# Mutating a minibinder against a Thermoprotei Mrr domain protein

The target is a type IV restriction endonuclease Mrr domain-containing protein from Thermoprotei.

Target sequence: MIGELLNEVLRELEKLGFRVTCGAKLRGASGYEHVFEALIEEPERGTVAVIKASERVGTEHVLPLLAHRIDLRVQEVVIARYVEREAKQLLEAAGMRIVKVNTTTKASDVAKLLCEMLKGRERLNSDGL

Starting binder: MLEEFKRYVREKYGFSPEDRPDFILLVYMFAYLREKVREARRRGGPAARLLERLYRRLFRILKREARRFFS

Computed backbone of the complex, before any changes:
Amino acid sequence: MIGELLNEVLRELEKLGFRVTCGAKLRGASGYEHVFEALIEEPERGTVAVIKASERVGTEHVLPLLAHRIDLRVQEVVIARYVEREAKQLLEAAGMRIVKVNTTTKASDVAKLLCEMLKGRERLNSDGL
Amino acid sequence: MLEEFKRYVREKYGFSPEDRPDFILLVYMFAYLREKVREARRRGGPAARLLERLYRRLFRILKREARRFFS
Repeated sequence: MIGELLNEVLRELEKLGFRVTCGAKLRGASGYEHVFEALIEEPERGTVAVIKASERVGTEHVLPLLAHRIDLRVQEVVIARYVEREAKQLLEAAGMRIVKVNTTTKASDVAKLLCEMLKGRERLNSDGL
Repeated sequence: MLEEFKRYVREKYGFSPEDRPDFILLVYMFAYLREKVREARRRGGPAARLLERLYRRLFRILKREARRFFS
């Protein structure tokens, strides 16, 4: 279910001008390869985000994401049906984006939200922090 | 426990703990502690309660450092 939604979201993002790759691998500064459900690029800016998608996100899922973020320095977006309280606190502390979905969530709505997040991220990066 | 932790990090992630920034080490220490807490919960008793308190304390530290590091 979440995999089907993600595929539709990625198609919608392509319509909005992004280049998307499913099942992406990125090698970090540590030499360790990190695997994501999707990688999102803008033609003029390169990689702007990676997506982790799961029905449930707990602390066991977040800890690798923290390591990925340090090693790769890319924006990570989490798409999940359920996010455990501690996992949510860690994601928020690290400034990671969370998109909570359910059975009625439309892929176009998620894609639009992601587009807005990525444009907002551009402004945050411009602040130089 | 220190040697066990170092072995865990090397086997799981392929690097020595001494070679990484303090925040990365904190993340892996928390992951290791989380596994120990889960094991202790199955046994119960005073040791489990002590580990729970340490876990909660380390979790607060991890949140604080995440905010500082990624801000």

The structures and binding effects described here, however believable, are computed predictions rather than measurements.

## p.Lys63Glu

Q: Binder Lys63, in helix 3, hydrogen-bonds to target Gln89 and rests against Gln89 and Ala93. What does glutamate do here?

A: It is predicted to weaken binding, so the starting design remains the running best. The mutant cannot be placed reliably; perhaps the shorter, oppositely charged side chain cannot reproduce lysine's hydrogen bond.

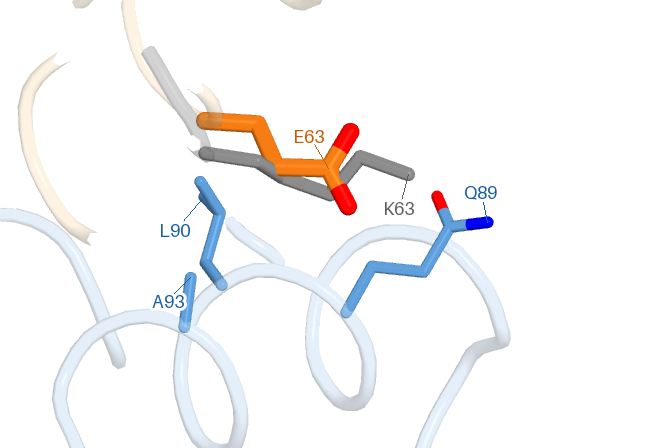
Binder p.Lys63Glu, with the old side chain gray, the new one orange, and target Gln89, Leu90 and Ala93 blue. Dashes in these pictures mark polar contacts in a single prediction; a bond that most other predictions lack is treated as absent in the text.

## p.Leu62Tyr and p.Ala66Phe

Q: In helix 3, binder Leu62 touches target Leu90, and binder Ala66 touches target Ala93. What if both become aromatic?

A: The modelled interface deteriorates sharply, and neither mutation is kept. No dependable pose emerges. Crowding is plausible, though this mutant cannot apportion the blame.

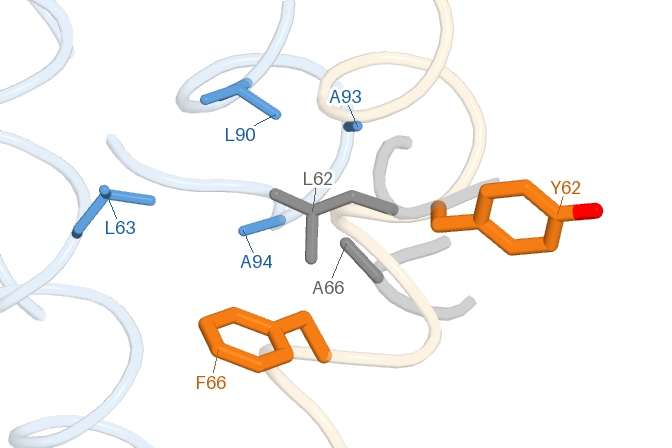
Both mutations, overlaid on the earlier pose, near target Leu63, Leu90, Ala93 and Ala94.

## p.Val27Thr and p.Phe59Arg

Q: Binder Val27 (helix 2) contacts target Leu63 and Leu66; binder Phe59 (helix 3) contacts target Glu86, Gln89 and Leu90. How do threonine and arginine fare?

A: Together they are expected to reduce affinity greatly and are discarded. Their contacts are uncertain. Polar groups probably suit these leucines poorly, but either mutation could be responsible.

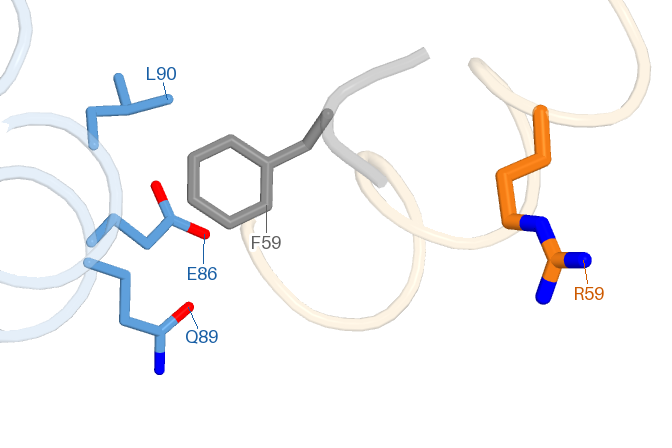
Binder p.Phe59Arg, overlaid on the earlier pose, with target Glu86, Gln89 and Leu90.

## p.Ala66Phe

Q: What happens when binder Ala66, facing target Ala93, becomes phenylalanine on its own?

A: This is predicted to diminish binding, so alanine stays. The pose is unresolved, but a ring may not fit between such close helices. The double mutant's larger loss suggests that Tyr62 adds harm there.

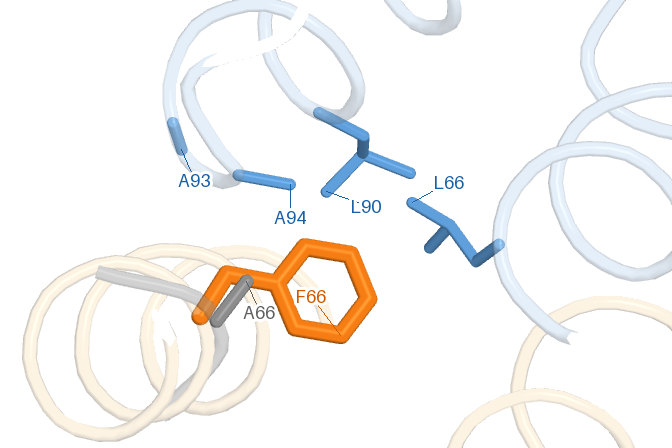
Binder p.Ala66Phe among target Leu66, Leu90, Ala93 and Ala94.

## p.Phe30Pro

Q: Binder Phe30, in helix 2, lies against target Leu63. What follows from proline?

A: Binding is predicted to weaken severely, and Phe30 is retained. No trustworthy placement results. Proline removes both the aromatic ring and a backbone hydrogen-bond donor, so packing and helix may both suffer.

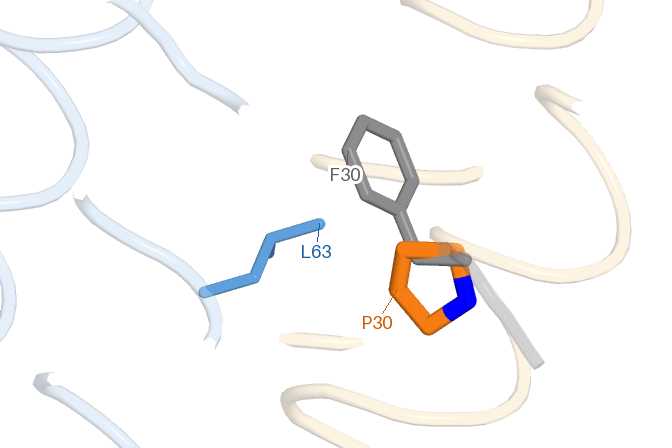
Binder p.Phe30Pro, overlaid on the earlier pose, beside target Leu63.

## p.Ile24Val

Q: Binder Ile24, in helix 2, touches target Ile70. What does trimming it to valine do?

A: The modelled interface improves, making this mutant the running best. Val24 contacts target Ala67 instead; the smaller hydrophobic group may settle more easily against that helix.

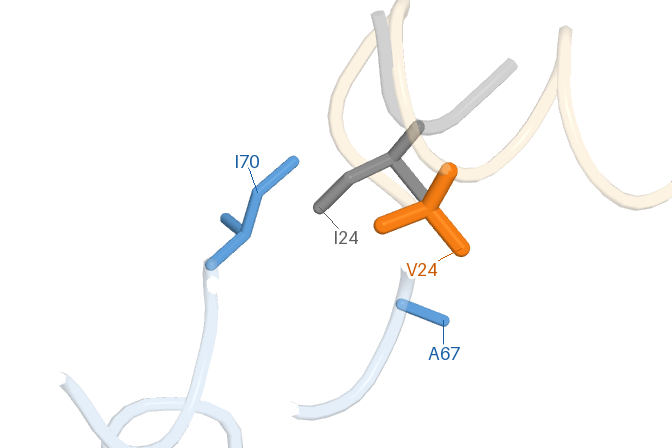
Binder p.Ile24Val with target Ala67 and Ile70.

## p.Phe59Ser

Q: Binder Phe59 spans target Glu86, Gln89 and Leu90. How does serine compare?

A: It is expected to reduce affinity drastically and is dropped. New contacts cannot be assigned, but a small polar group presumably leaves the ring's space unfilled.

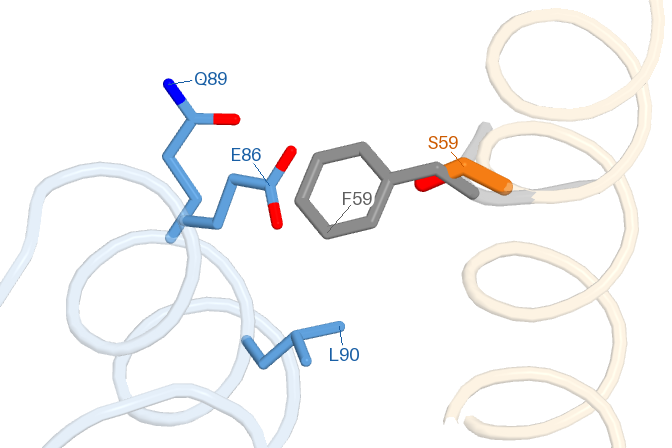
Binder p.Phe59Ser, overlaid on the earlier pose, facing target Glu86, Gln89 and Leu90.

## p.Phe69Glu

Q: Binder Phe69, late in helix 3, leans on target Ile70. What is the effect of glutamate?

A: It is predicted to boost binding and joins Val24 in the running best. Glu69 still touches Ile70, so contacts do not explain the gain. Possibly its charge favors this arginine-rich binder helix.

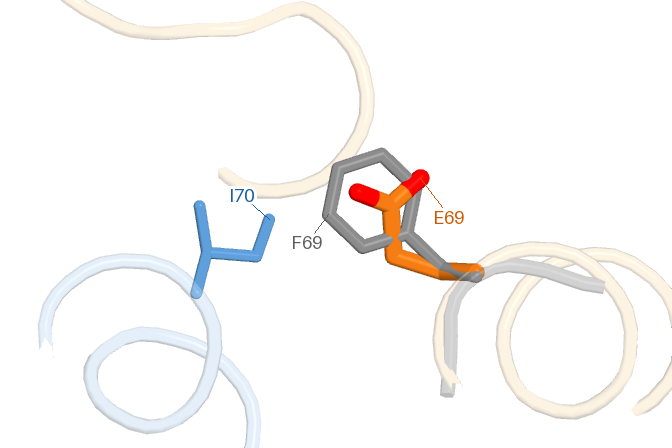
Binder p.Phe69Glu next to target Ile70.

## p.Tyr55Trp

Q: Binder Tyr55, in helix 3, lies against target Glu86 and hydrogen-bonds to it. What does tryptophan change?

A: The modelled interface deteriorates, so tyrosine stays. Trp55 still touches Glu86 but lacks the hydrogen bond, a likely cause. Elsewhere, binder Arg34 trades packing against target Thr59 for a hydrogen bond.

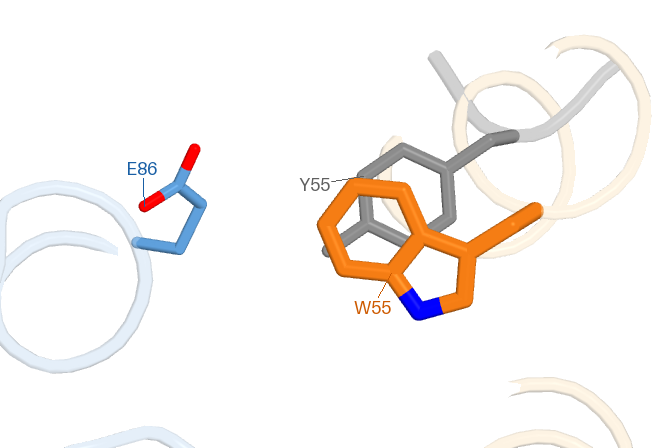
Binder p.Tyr55Trp beside target Glu86.

## p.Phe59Val

Q: What if binder Phe59, against target Glu86, Gln89 and Leu90, becomes the hydrophobic valine?

A: Binding is predicted to diminish greatly, and the mutant is set aside. Its pose is uncertain. Taken with serine and arginine, valine suggests that this site needs both bulk and hydrophobicity.

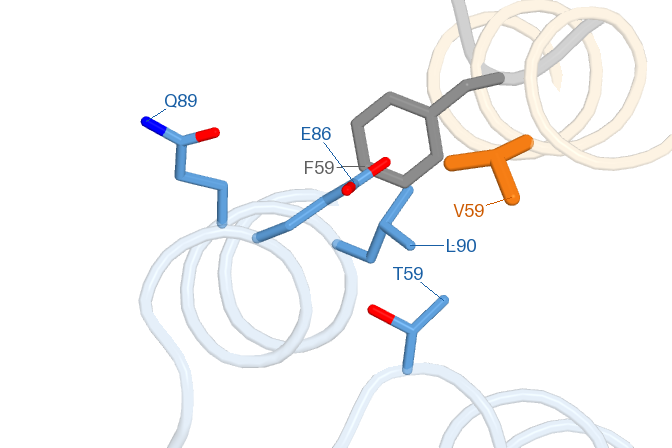
Binder p.Phe59Val with target Thr59, Glu86, Gln89 and Leu90.

## p.Arg34Leu

Q: Binder Arg34, in helix 2, touches target Thr59 and forms a salt bridge with Glu60. How does leucine fare?

A: Predicted binding is about the same, and Arg34 stays. Leu34 contacts both target residues, while binder Arg38 takes over the salt bridge, which may compensate. Binder Phe15 loses contact with target Tyr32.

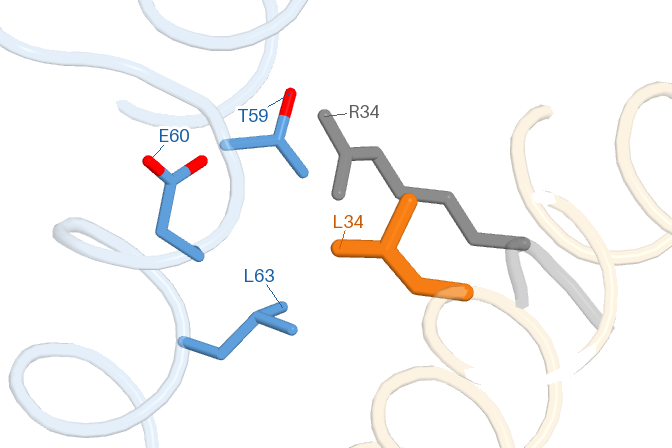
Binder p.Arg34Leu near target Thr59, Glu60 and Leu63.

## p.Ala31Gln

Q: Binder Ala31, in helix 2, only grazes target Leu63. What does the longer glutamine do?

A: Expected affinity is essentially unchanged, so the mutation is not adopted. Gln31 rests against Leu63, but the cost of partly burying a polar group may offset that contact.

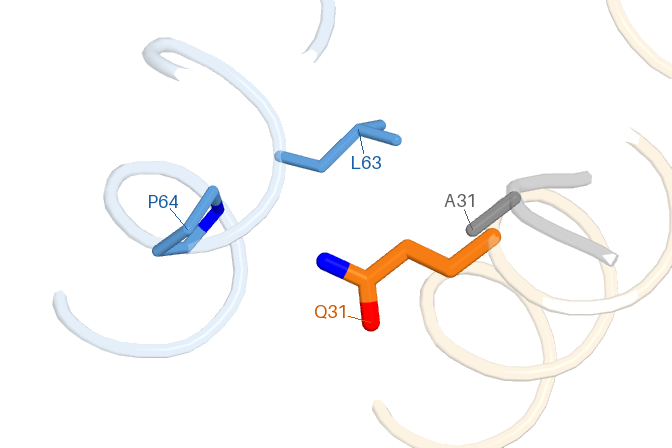
Binder p.Ala31Gln with target Leu63 and Pro64.

## p.Phe15Leu

Q: Binder Phe15, in a loop, contacts target Tyr32. What happens with leucine?

A: The modelled interface holds steady, leaving the running best unchanged. Leu15 also meets Tyr32, suggesting that the aromatic ring offers nothing special here.

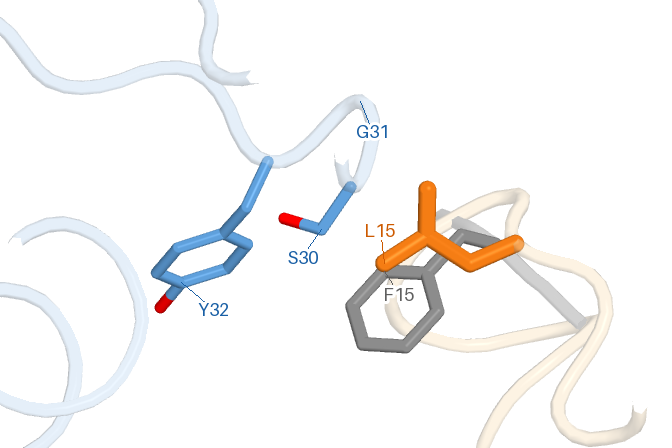
Binder p.Phe15Leu by target Ser30, Gly31 and Tyr32.

## p.Tyr13Phe and p.Ser71Gln

Q: Binder Tyr13 (helix 1) brushes target Tyr32, while the binder's terminal Ser71 has no consistent partner. What do phenylalanine and glutamine bring?

A: The pair is predicted to strengthen binding, and both enter the running best. Phe13 makes no lasting target contact. Gln71 hydrogen-bonds to the backbone of target Glu92 and Ala93 and touches Gly95. Its amide may cap that helix's end, though neither mutation is tested alone.

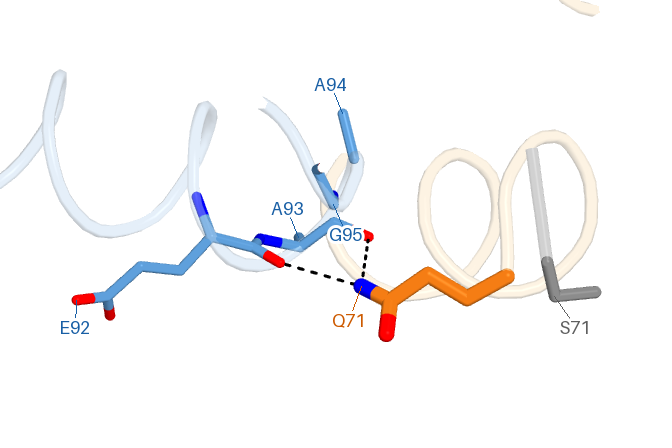
Binder p.Ser71Gln with target Glu92, Ala93, Ala94 and Gly95.

## p.Ala31Pro

Q: How does proline compare with binder Ala31, which just reaches target Leu63?

A: It is expected to reduce affinity steeply and is rejected. Pro31 sits against Leu63. Binder Phe13 and Gln71 gain contacts with target Tyr32 and Ala94 respectively, binder Arg34 hydrogen-bonds to target Thr59, and binder Glu69 leaves target Ile70. These shifts hardly explain the loss; strain in helix 2 might.

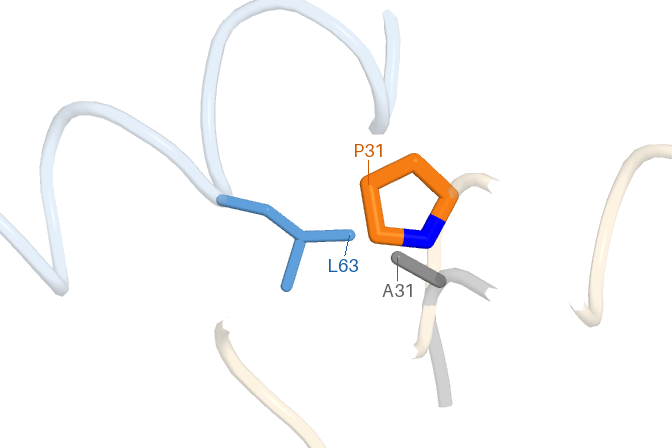
Binder p.Ala31Pro beside target Leu63.

## p.Pro21Ala and p.Arg67Leu

Q: Binder Pro21 (loop) touches target Ile70; binder Arg67 (helix 3) packs against target Ala93 and shares a backbone hydrogen bond with it. What follows from alanine and leucine?

A: Binding is predicted to weaken, and neither is kept. Ala21 has no stable target contact, Leu67 retains only the backbone bond, and binder Lys63 loses target Ala93. Reduced packing at either site could be responsible.

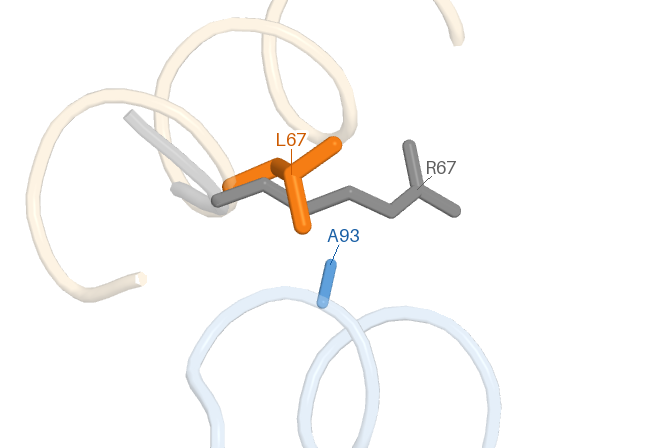
Binder p.Arg67Leu next to target Ala93.

## p.Phe15Gly

Q: Binder Phe15 rests on target Tyr32. What does removing its side chain do?

A: The mutation is expected to enhance affinity and joins the running best. Gly15 scarcely reaches Tyr32, so its contacts do not explain the gain. Since leucine is neutral, glycine's flexibility or small size may let the loop settle better.

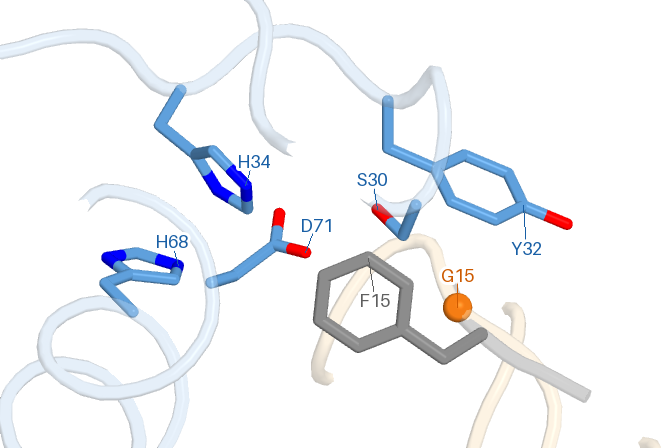
Binder p.Phe15Gly with target Ser30, Tyr32, His34, His68 and Asp71.

## The resulting design

The overall best combines p.Tyr13Phe, p.Phe15Gly, p.Ile24Val, p.Phe69Glu and p.Ser71Gln.

Final sequence: MLEEFKRYVREKFGGSPEDRPDFVLLVYMFAYLREKVREARRRGGPAARLLERLYRRLFRILKREARREFQ

It is predicted to bind far better than the start, with a confidently modelled interface. Here binder Phe13 lies against target Leu63, Pro64 and Ala67, and binder Val24 against target Ile70.

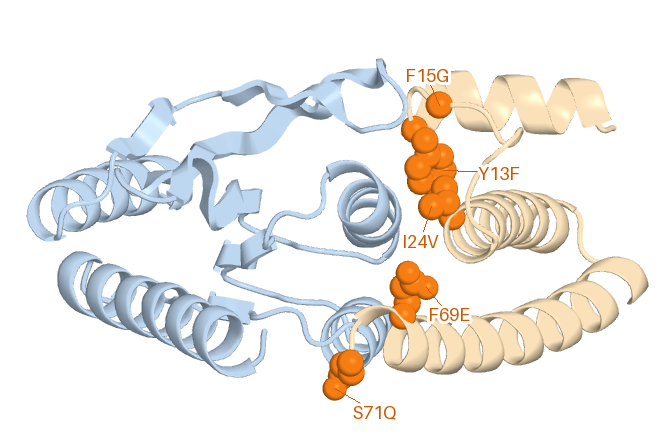
The final complex, with the target pale blue, the binder pale orange and the mutated side chains as orange spheres.

## What this target wants

The predictions favor hydrophobic side chains at binder positions 13, 23, 24, 27 and 30, covering the target helix from Leu63 to Ile70, with valine preferred over isoleucine at 24. Along target Glu86 to Ala94, they favor a large hydrophobic ring at binder position 59 and a small residue at 66, accompanied by binder Leu62, Arg67 and Phe70.

Favored polar pairings are binder Tyr55 with target Glu86, binder Lys63 with target Gln89, a binder arginine with target Glu60, and possibly binder Gln71 with the target backbone. Binder positions 15 and 69 do better with glycine and glutamate, respectively, than with phenylalanine.

The predictions argue against proline in binder helix 2, a small or polar residue at 59, bulk at 66, charge reversal at 63 and losing the hydrogen bond at 55.